The binder in this exercise covers a mostly helical surface of glycolipid transfer protein isoform X1 from Ceratosolen solmsi marchali. Aromatic and aliphatic side chains share this surface with polar and charged ones, and a loop near the target's N-terminus lies at its edge. All structures and effects here are computed, with each predicted complex judged at its interface, and none is measured.

Target sequence: MNLPMFPEPINGEISSKDFLTASRGVIRILDYCGKMFMPVKHNLQVNIDKIAKIFNLNRKNYSTLQKIIIEQKNEVESRTVIDALLWLGRGLHMIQLFFESIVNDFESGKGSEDLVACLNKSYELTLEPYHGYISQQLYGLLARMMPTRSQILQSIANGFYLLINSYISLLWIGRVHTTIWIFVKINHYRI

Starting sequence of the 64-residue minibinder: MSELEKILKELKDLYNSSDKNKIDEKQILKFLRIRRRYAAVLDENDEDNKKIQEVLKKFAEKFK

The two are predicted to dock like this:
Amino acid sequence: MNLPMFPEPINGEISSKDFLTASRGVIRILDYCGKMFMPVKHNLQVNIDKIAKIFNLNRKNYSTLQKIIIEQKNEVESRTVIDALLWLGRGLHMIQLFFESIVNDFESGKGSEDLVACLNKSYELTLEPYHGYISQQLYGLLARMMPTRSQILQSIANGFYLLINSYISLLWIGRVHTTIWIFVKINHYRI
Amino acid sequence: MSELEKILKELKDLYNSSDKNKIDEKQILKFLRIRRRYAAVLDENDEDNKKIQEVLKKFAEKFK
Repeated sequence: MNLPMFPEPINGEISSKDFLTASRGVIRILDYCGKMFMPVKHNLQVNIDKIAKIFNLNRKNYSTLQKIIIEQKNEVESRTVIDALLWLGRGLHMIQLFFESIVNDFESGKGSEDLVACLNKSYELTLEPYHGYISQQLYGLLARMMPTRSQILQSIANGFYLLINSYISLLWIGRVHTTIWIFVKINHYRI
Repeated sequence: MSELEKILKELKDLYNSSDKNKIDEKQILKFLRIRRRYAAVLDENDEDNKKIQEVLKKFAEKFK
């Protein structure tokens, strides 16, 4: 049985197939994290679908994220797939930092039931700089719907096997996001 | 003892002490901590990496 994991870079390149598979795994974890994540889940899914559409046009030529970025550089709709990669990376990175905060809180012995501060910090480090005023206001409203630590962890217990593989993939996403960002800048895309 | 060997031992211990009918918050958080350490030192070429992947497969089957 193959469990989804975010791929390690190989020679600085990230497998498109494995990245998409792992990203879909993260979306399934969000089903256990509370309804406030539904807009985030929707945005991630839309961006996954955009990237998957390009990948499926020619799986060999688009076998890595870097190849997608290079081969789409001069295409008429190149901004669509590049934007999808960047937004997907930012969204996954926020989720990674959120789970990191929960683990750090556990290791420190606090175990705070109120996760809004952890969520706000994760949002500030990832999505907030790229959101306009309206999106930031929507985030604020959704953040108030954040379930407690106990509620999320109890809900996740029912899908624990999904967490087994998707969490390790989330810890890779910080490196993946940085790699994507650097590669986009080298190839002179405007975001 | 290498960090990968420590991770493998801790993961096996958690697997052996875990009951699919009684998984709780403390065990979930312990698992997340172990996976974070594994991600920080992941090396596809290390033989212990293969052993860790095998234990992760057993985890997935146990909690399926």

Each variant is compared with the parent sequence, the best design up to that point. Substitutions are always in the binder. The first parent is the starting design, which the prediction cannot place reliably on the target.

## Position 29

What does L29I do in the binder's second helix? The calculation is essentially indifferent, and the parent stays. Isoleucine keeps leucine's size and hydrophobicity but branches closer to the backbone. Neither version settles on the target, so there are no contacts to compare.

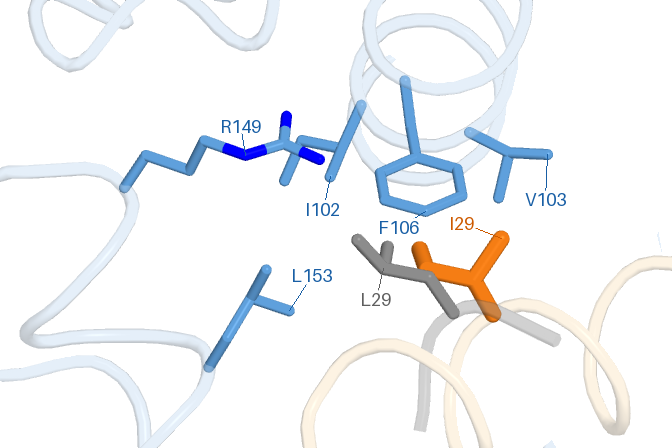
L29I near target V103, F106 and L153, with the old side chain gray, the new one orange and target residues blue. Throughout, dashed lines are the polar contacts of just the one model drawn; some don't hold up in repeat predictions, and the text doesn't count them.

## Positions 32 and 42

How does L32Q+L42F fare? The calculation disfavors it. One leucine turns polar in helix 2, and another becomes aromatic in the following loop. The binder's placement remains uncertain, and neither change can be singled out.

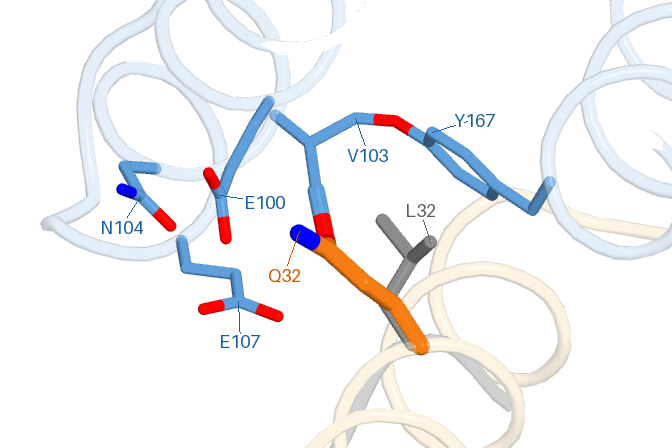
L32Q near target E100, V103 and Y167, with the old binder overlaid on the new pose.

## Positions 23 and 44

What comes of I23L+E44L? The predicted effect is negative. The substitutions lie in the loops flanking helix 2, one reshaping a hydrophobic side chain and the other removing a charge. No dependable complex emerges to explain the result.

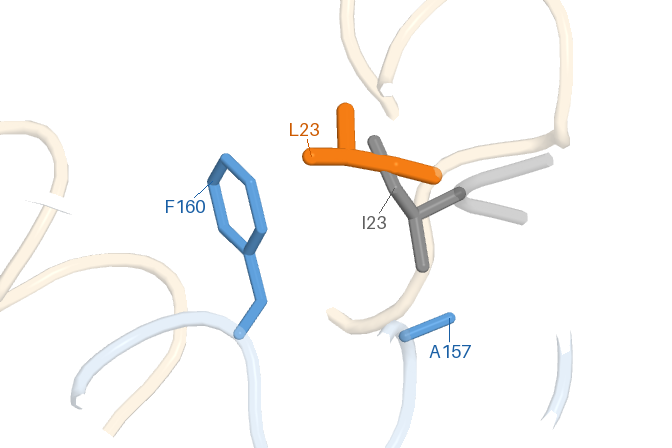
I23L beside target A157 and F160.

## Positions 31 and 63

How does the binder respond to F31M+F63Y? This pair is disfavored. Helix 2 exchanges a rigid ring for a flexible chain, while a ring in helix 3 gains a hydroxyl. Again there are no trustworthy contacts to interpret.

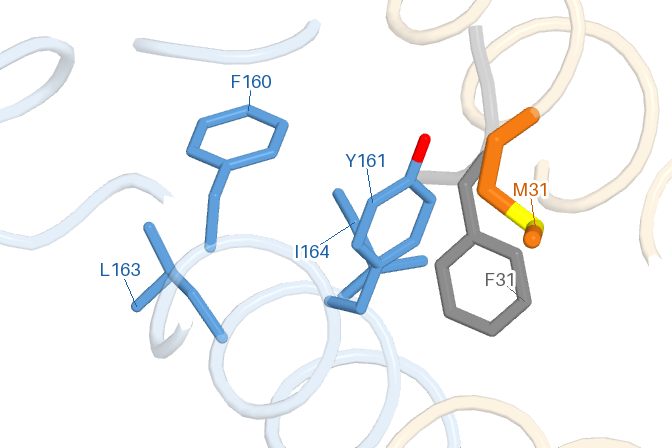
F31M with target F160, Y161, L163 and I164.

## Positions 35 and 39

What happens when R35F+A39F puts two rings on helix 2? The calculation prefers the parent. The variant gains hydrophobic bulk and loses a positive charge, yet still finds no clear position on the target.

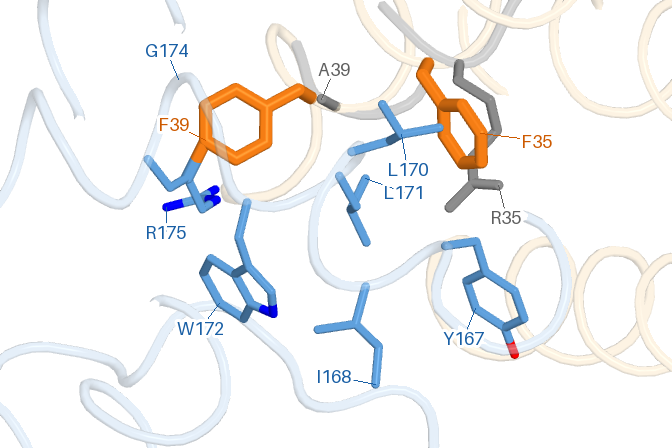
R35F+A39F near target Y167, I168, L171 and W172.

## Positions 30 and 43

What is the effect of K30G+D43K? It is predicted to be negative. Glycine tends to loosen a helix, here helix 2, and D43K reverses a loop charge. Either could be costly, but the uncertain pose cannot tell us.

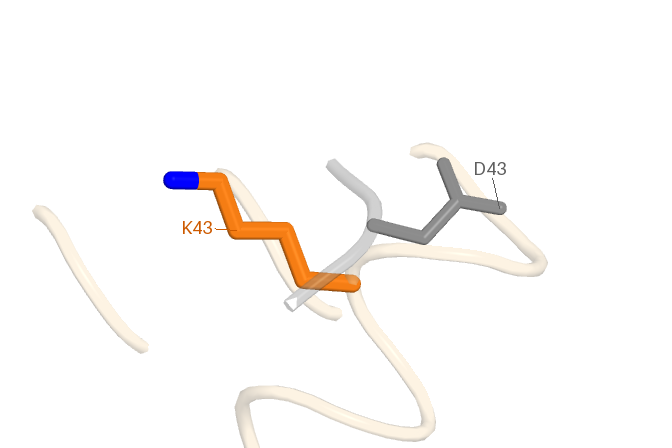
D43K with the old binder overlaid on the new pose and no target residue near enough to show.

## Position 31

What does F31M do by itself? It is disfavored by the calculation, so methionine here is a setback even without F63Y. The flat ring may supply a shape that a flexible chain cannot, though no reliable pose confirms this.

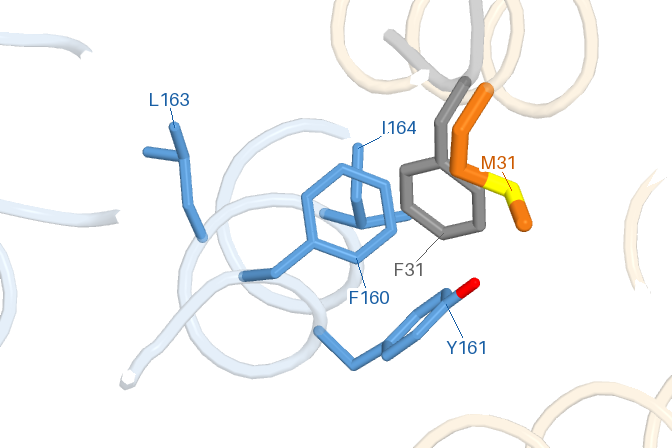
F31M alone, near target F160, L163 and I164.

## Positions 28 and 59

Where does I28V+F59M lead? The predicted effect is positive, and this variant becomes the parent sequence. For the first time, the binder takes a well-defined position. V28 in helix 2 nestles against target I156, A157 and F160, while M59 in helix 3 rests on target I164.

Both new side chains are smaller but still hydrophobic, which may let the helices fit more closely against this nonpolar patch. They arrive together, so the credit belongs to the pair.

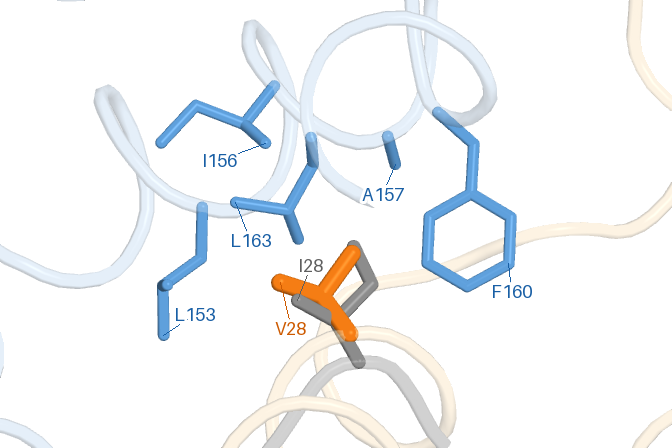
I28V against target I156, A157 and F160.

## Positions 39 and 56

How does A39P+L56I compare with its parent? The calculation disfavors it, and the defined pose disappears. In the parent, A39 grazes target L171 and W172, and L56 in helix 3 leans on target L3. Proline lacks the backbone NH that a helix uses for hydrogen bonding, and isoleucine suits helices less well than leucine. Either could disturb the binder's shape.

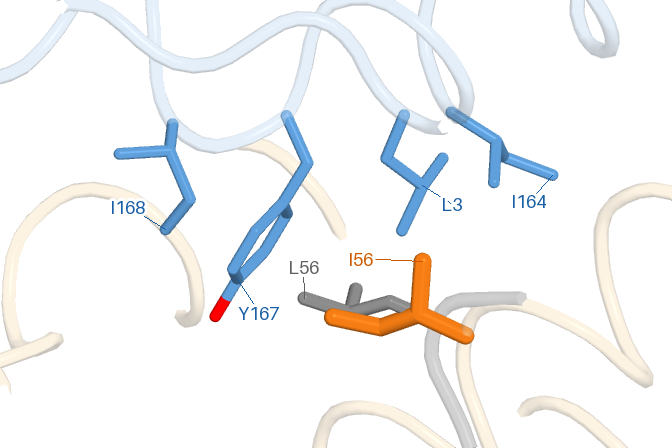
L56I near target L3, I164, Y167 and I168.

## Position 36

What follows from R36K in helix 2? It is favored by the calculation and joins the parent sequence. R36 lies against target E100 and V103, forms salt bridges with E100 and E107, and hydrogen-bonds to N104. K36 keeps the V103, N104 and E107 interactions but gives up E100.

Elsewhere, binder F31 gains contact with target Y167, L32 with F99 and Y38 with L171, while binder R33 stops resting against E107. A plausible reading is that the slimmer lysine still suits this acidic patch while letting the helix settle against its hydrophobic neighbors.

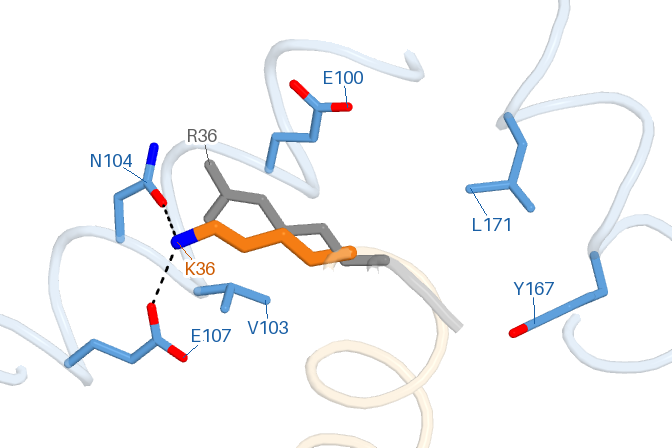
R36K among target E100, V103, N104 and E107.

## Positions 25 and 36

What does E25K+K36A do to helix 2? The predicted effect is strongly negative, and the binder loses its clear placement. In the parent, E25 forms a salt bridge with target R149, hydrogen-bonds to S150 and touches L153. Lysine there would bring like charges together. Alanine at 36, meanwhile, cannot reproduce the links to target N104 and E107. Both losses are credible causes, and this variant does not separate them.

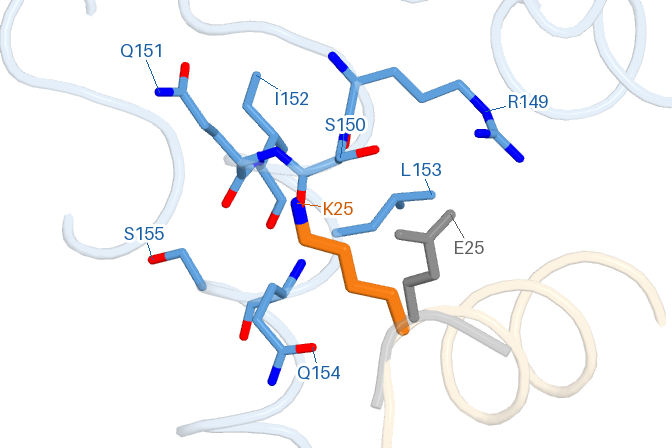
E25K near target R149, S150 and L153, with the variant overlaid on the parent's pose.

## Positions 35 and 43

How is R35A+D43K judged? The calculation disfavors it heavily, and the pose becomes unreliable. The parent's R35 lies along target Y167, L170 and L171, a reminder that arginine offers a long packing surface as well as a charge. Alanine removes most of that surface. D43K also replaces a salt bridge to target R175 with possible repulsion, so the loss may come from either site.

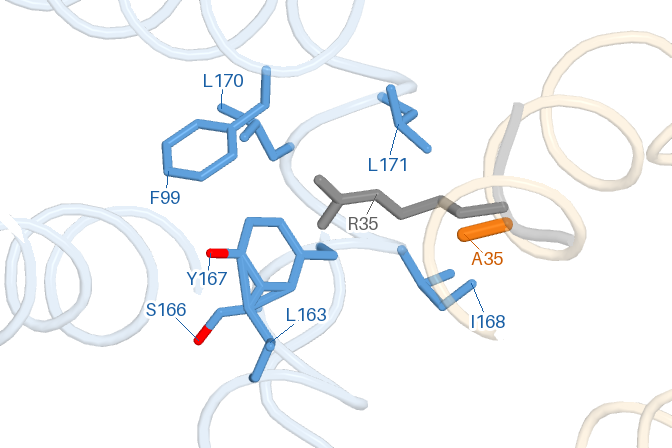
R35A near target Y167, L170 and L171.

## Position 32

What happens with L32Y in the middle of helix 2? This single substitution is strongly disfavored, leaving no credible docking. The parent's L32 fits against target F99 and L163. Tyrosine is bulkier and carries a hydroxyl, so the site probably needs a compact, nonpolar residue. That would also fit the earlier variant containing L32Q.

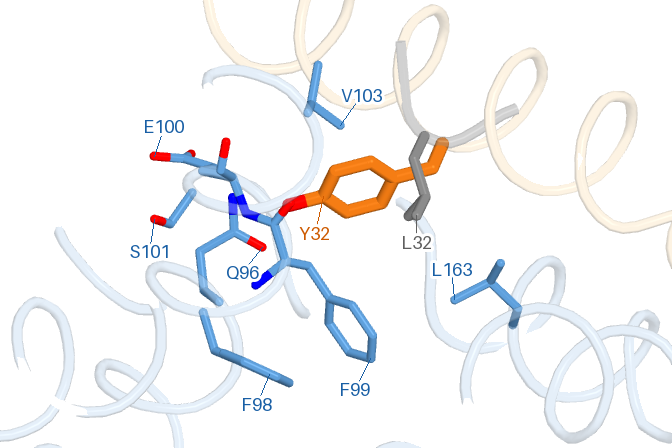
L32Y near target F99, V103 and L163, with the variant overlaid on the parent's pose.

## Positions 23 and 28

What is the result of I23L+V28L? The predicted effect is large and negative, and the binder's position is again uncertain. In the parent, I23 and V28 both meet target A157 and F160, and V28 also reaches I156. The leucines preserve hydrophobicity but change the branching and add volume at 28. Shape therefore seems to matter here, although I23L appears in both disfavored pairs that alter position 23 and V28L is never tested alone.

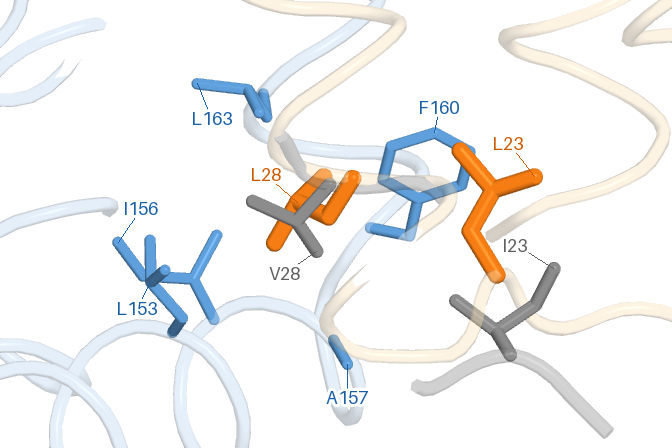
I23L+V28L near target I156, A157 and F160, with the variant overlaid on the parent's pose.

## Positions 35 and 38

What does R35M+Y38L bring to helix 2? The calculation favors it strongly, and both substitutions are kept. R35 contacts target Y167, L170 and L171, whereas M35 retains only Y167. Y38 rests on target Y167 and L171, whereas L38 just brushes I168. Elsewhere, binder Q27 gains contact with target F160, and K36 reaches E100.

The substituted residues touch less of the target, so their contacts alone do not explain the gain. Removing a charge and a bulky ring beside a hydrophobic surface may let the whole helix sit better, but their separate contributions are unknown.

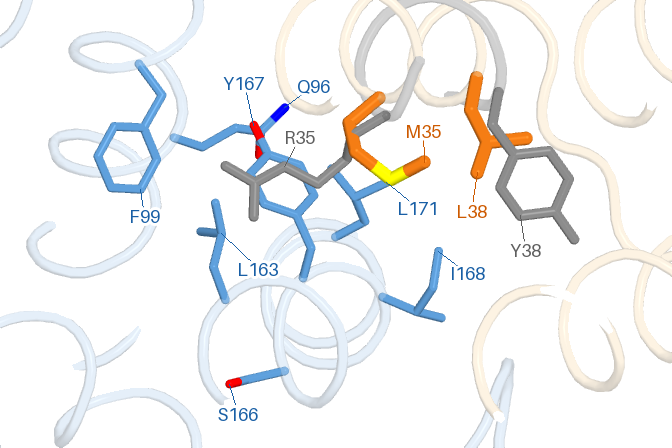
R35M+Y38L near target Y167, I168 and L171.

## What the target wants

The best design overall carries I28V+R35M+R36K+Y38L+F59M. The calculation favors it far above the start and models its interface with confidence.

Final sequence: MSELEKILKELKDLYNSSDKNKIDEKQVLKFLRIMKRLAAVLDENDEDNKKIQEVLKKMAEKFK

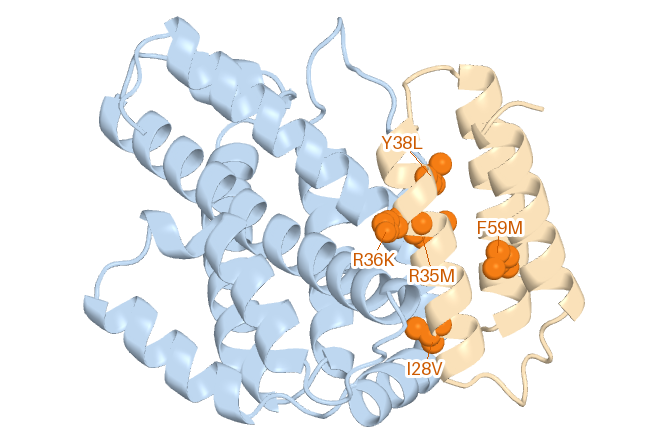
The final complex, with the target pale blue, the binder pale orange and side chains that differ from the start as orange spheres.

The predictions favor a closely fitted hydrophobic face centered on helix 2. Binder I23 and a small, branched V28 cover target A157 and F160. Aromatic F31 spans target F160, L163, I164 and Y167, while compact L32 meets F99, L163 and Y167. Uncharged M35 also lies on Y167, favored in combination with L38. From helix 3, binder L56, M59 and F63 extend the nonpolar cover over target I168, I164 and F160, and loop residue L42 reaches target M5, F6, L171 and R175.

At the acidic edge, the predictions favor positive charge. Binder R33 and K36 both pair with target E107, and lysine is preferred to arginine at 36.

The clearest things to avoid are tyrosine at 32 and methionine at 31, each disfavored alone. Proline or glycine in helix 2, charge reversal at 25 or 43, alanine at 35 or 36, and leucine at 23 or 28 occur only in disfavored pairs, so those warnings are less certain.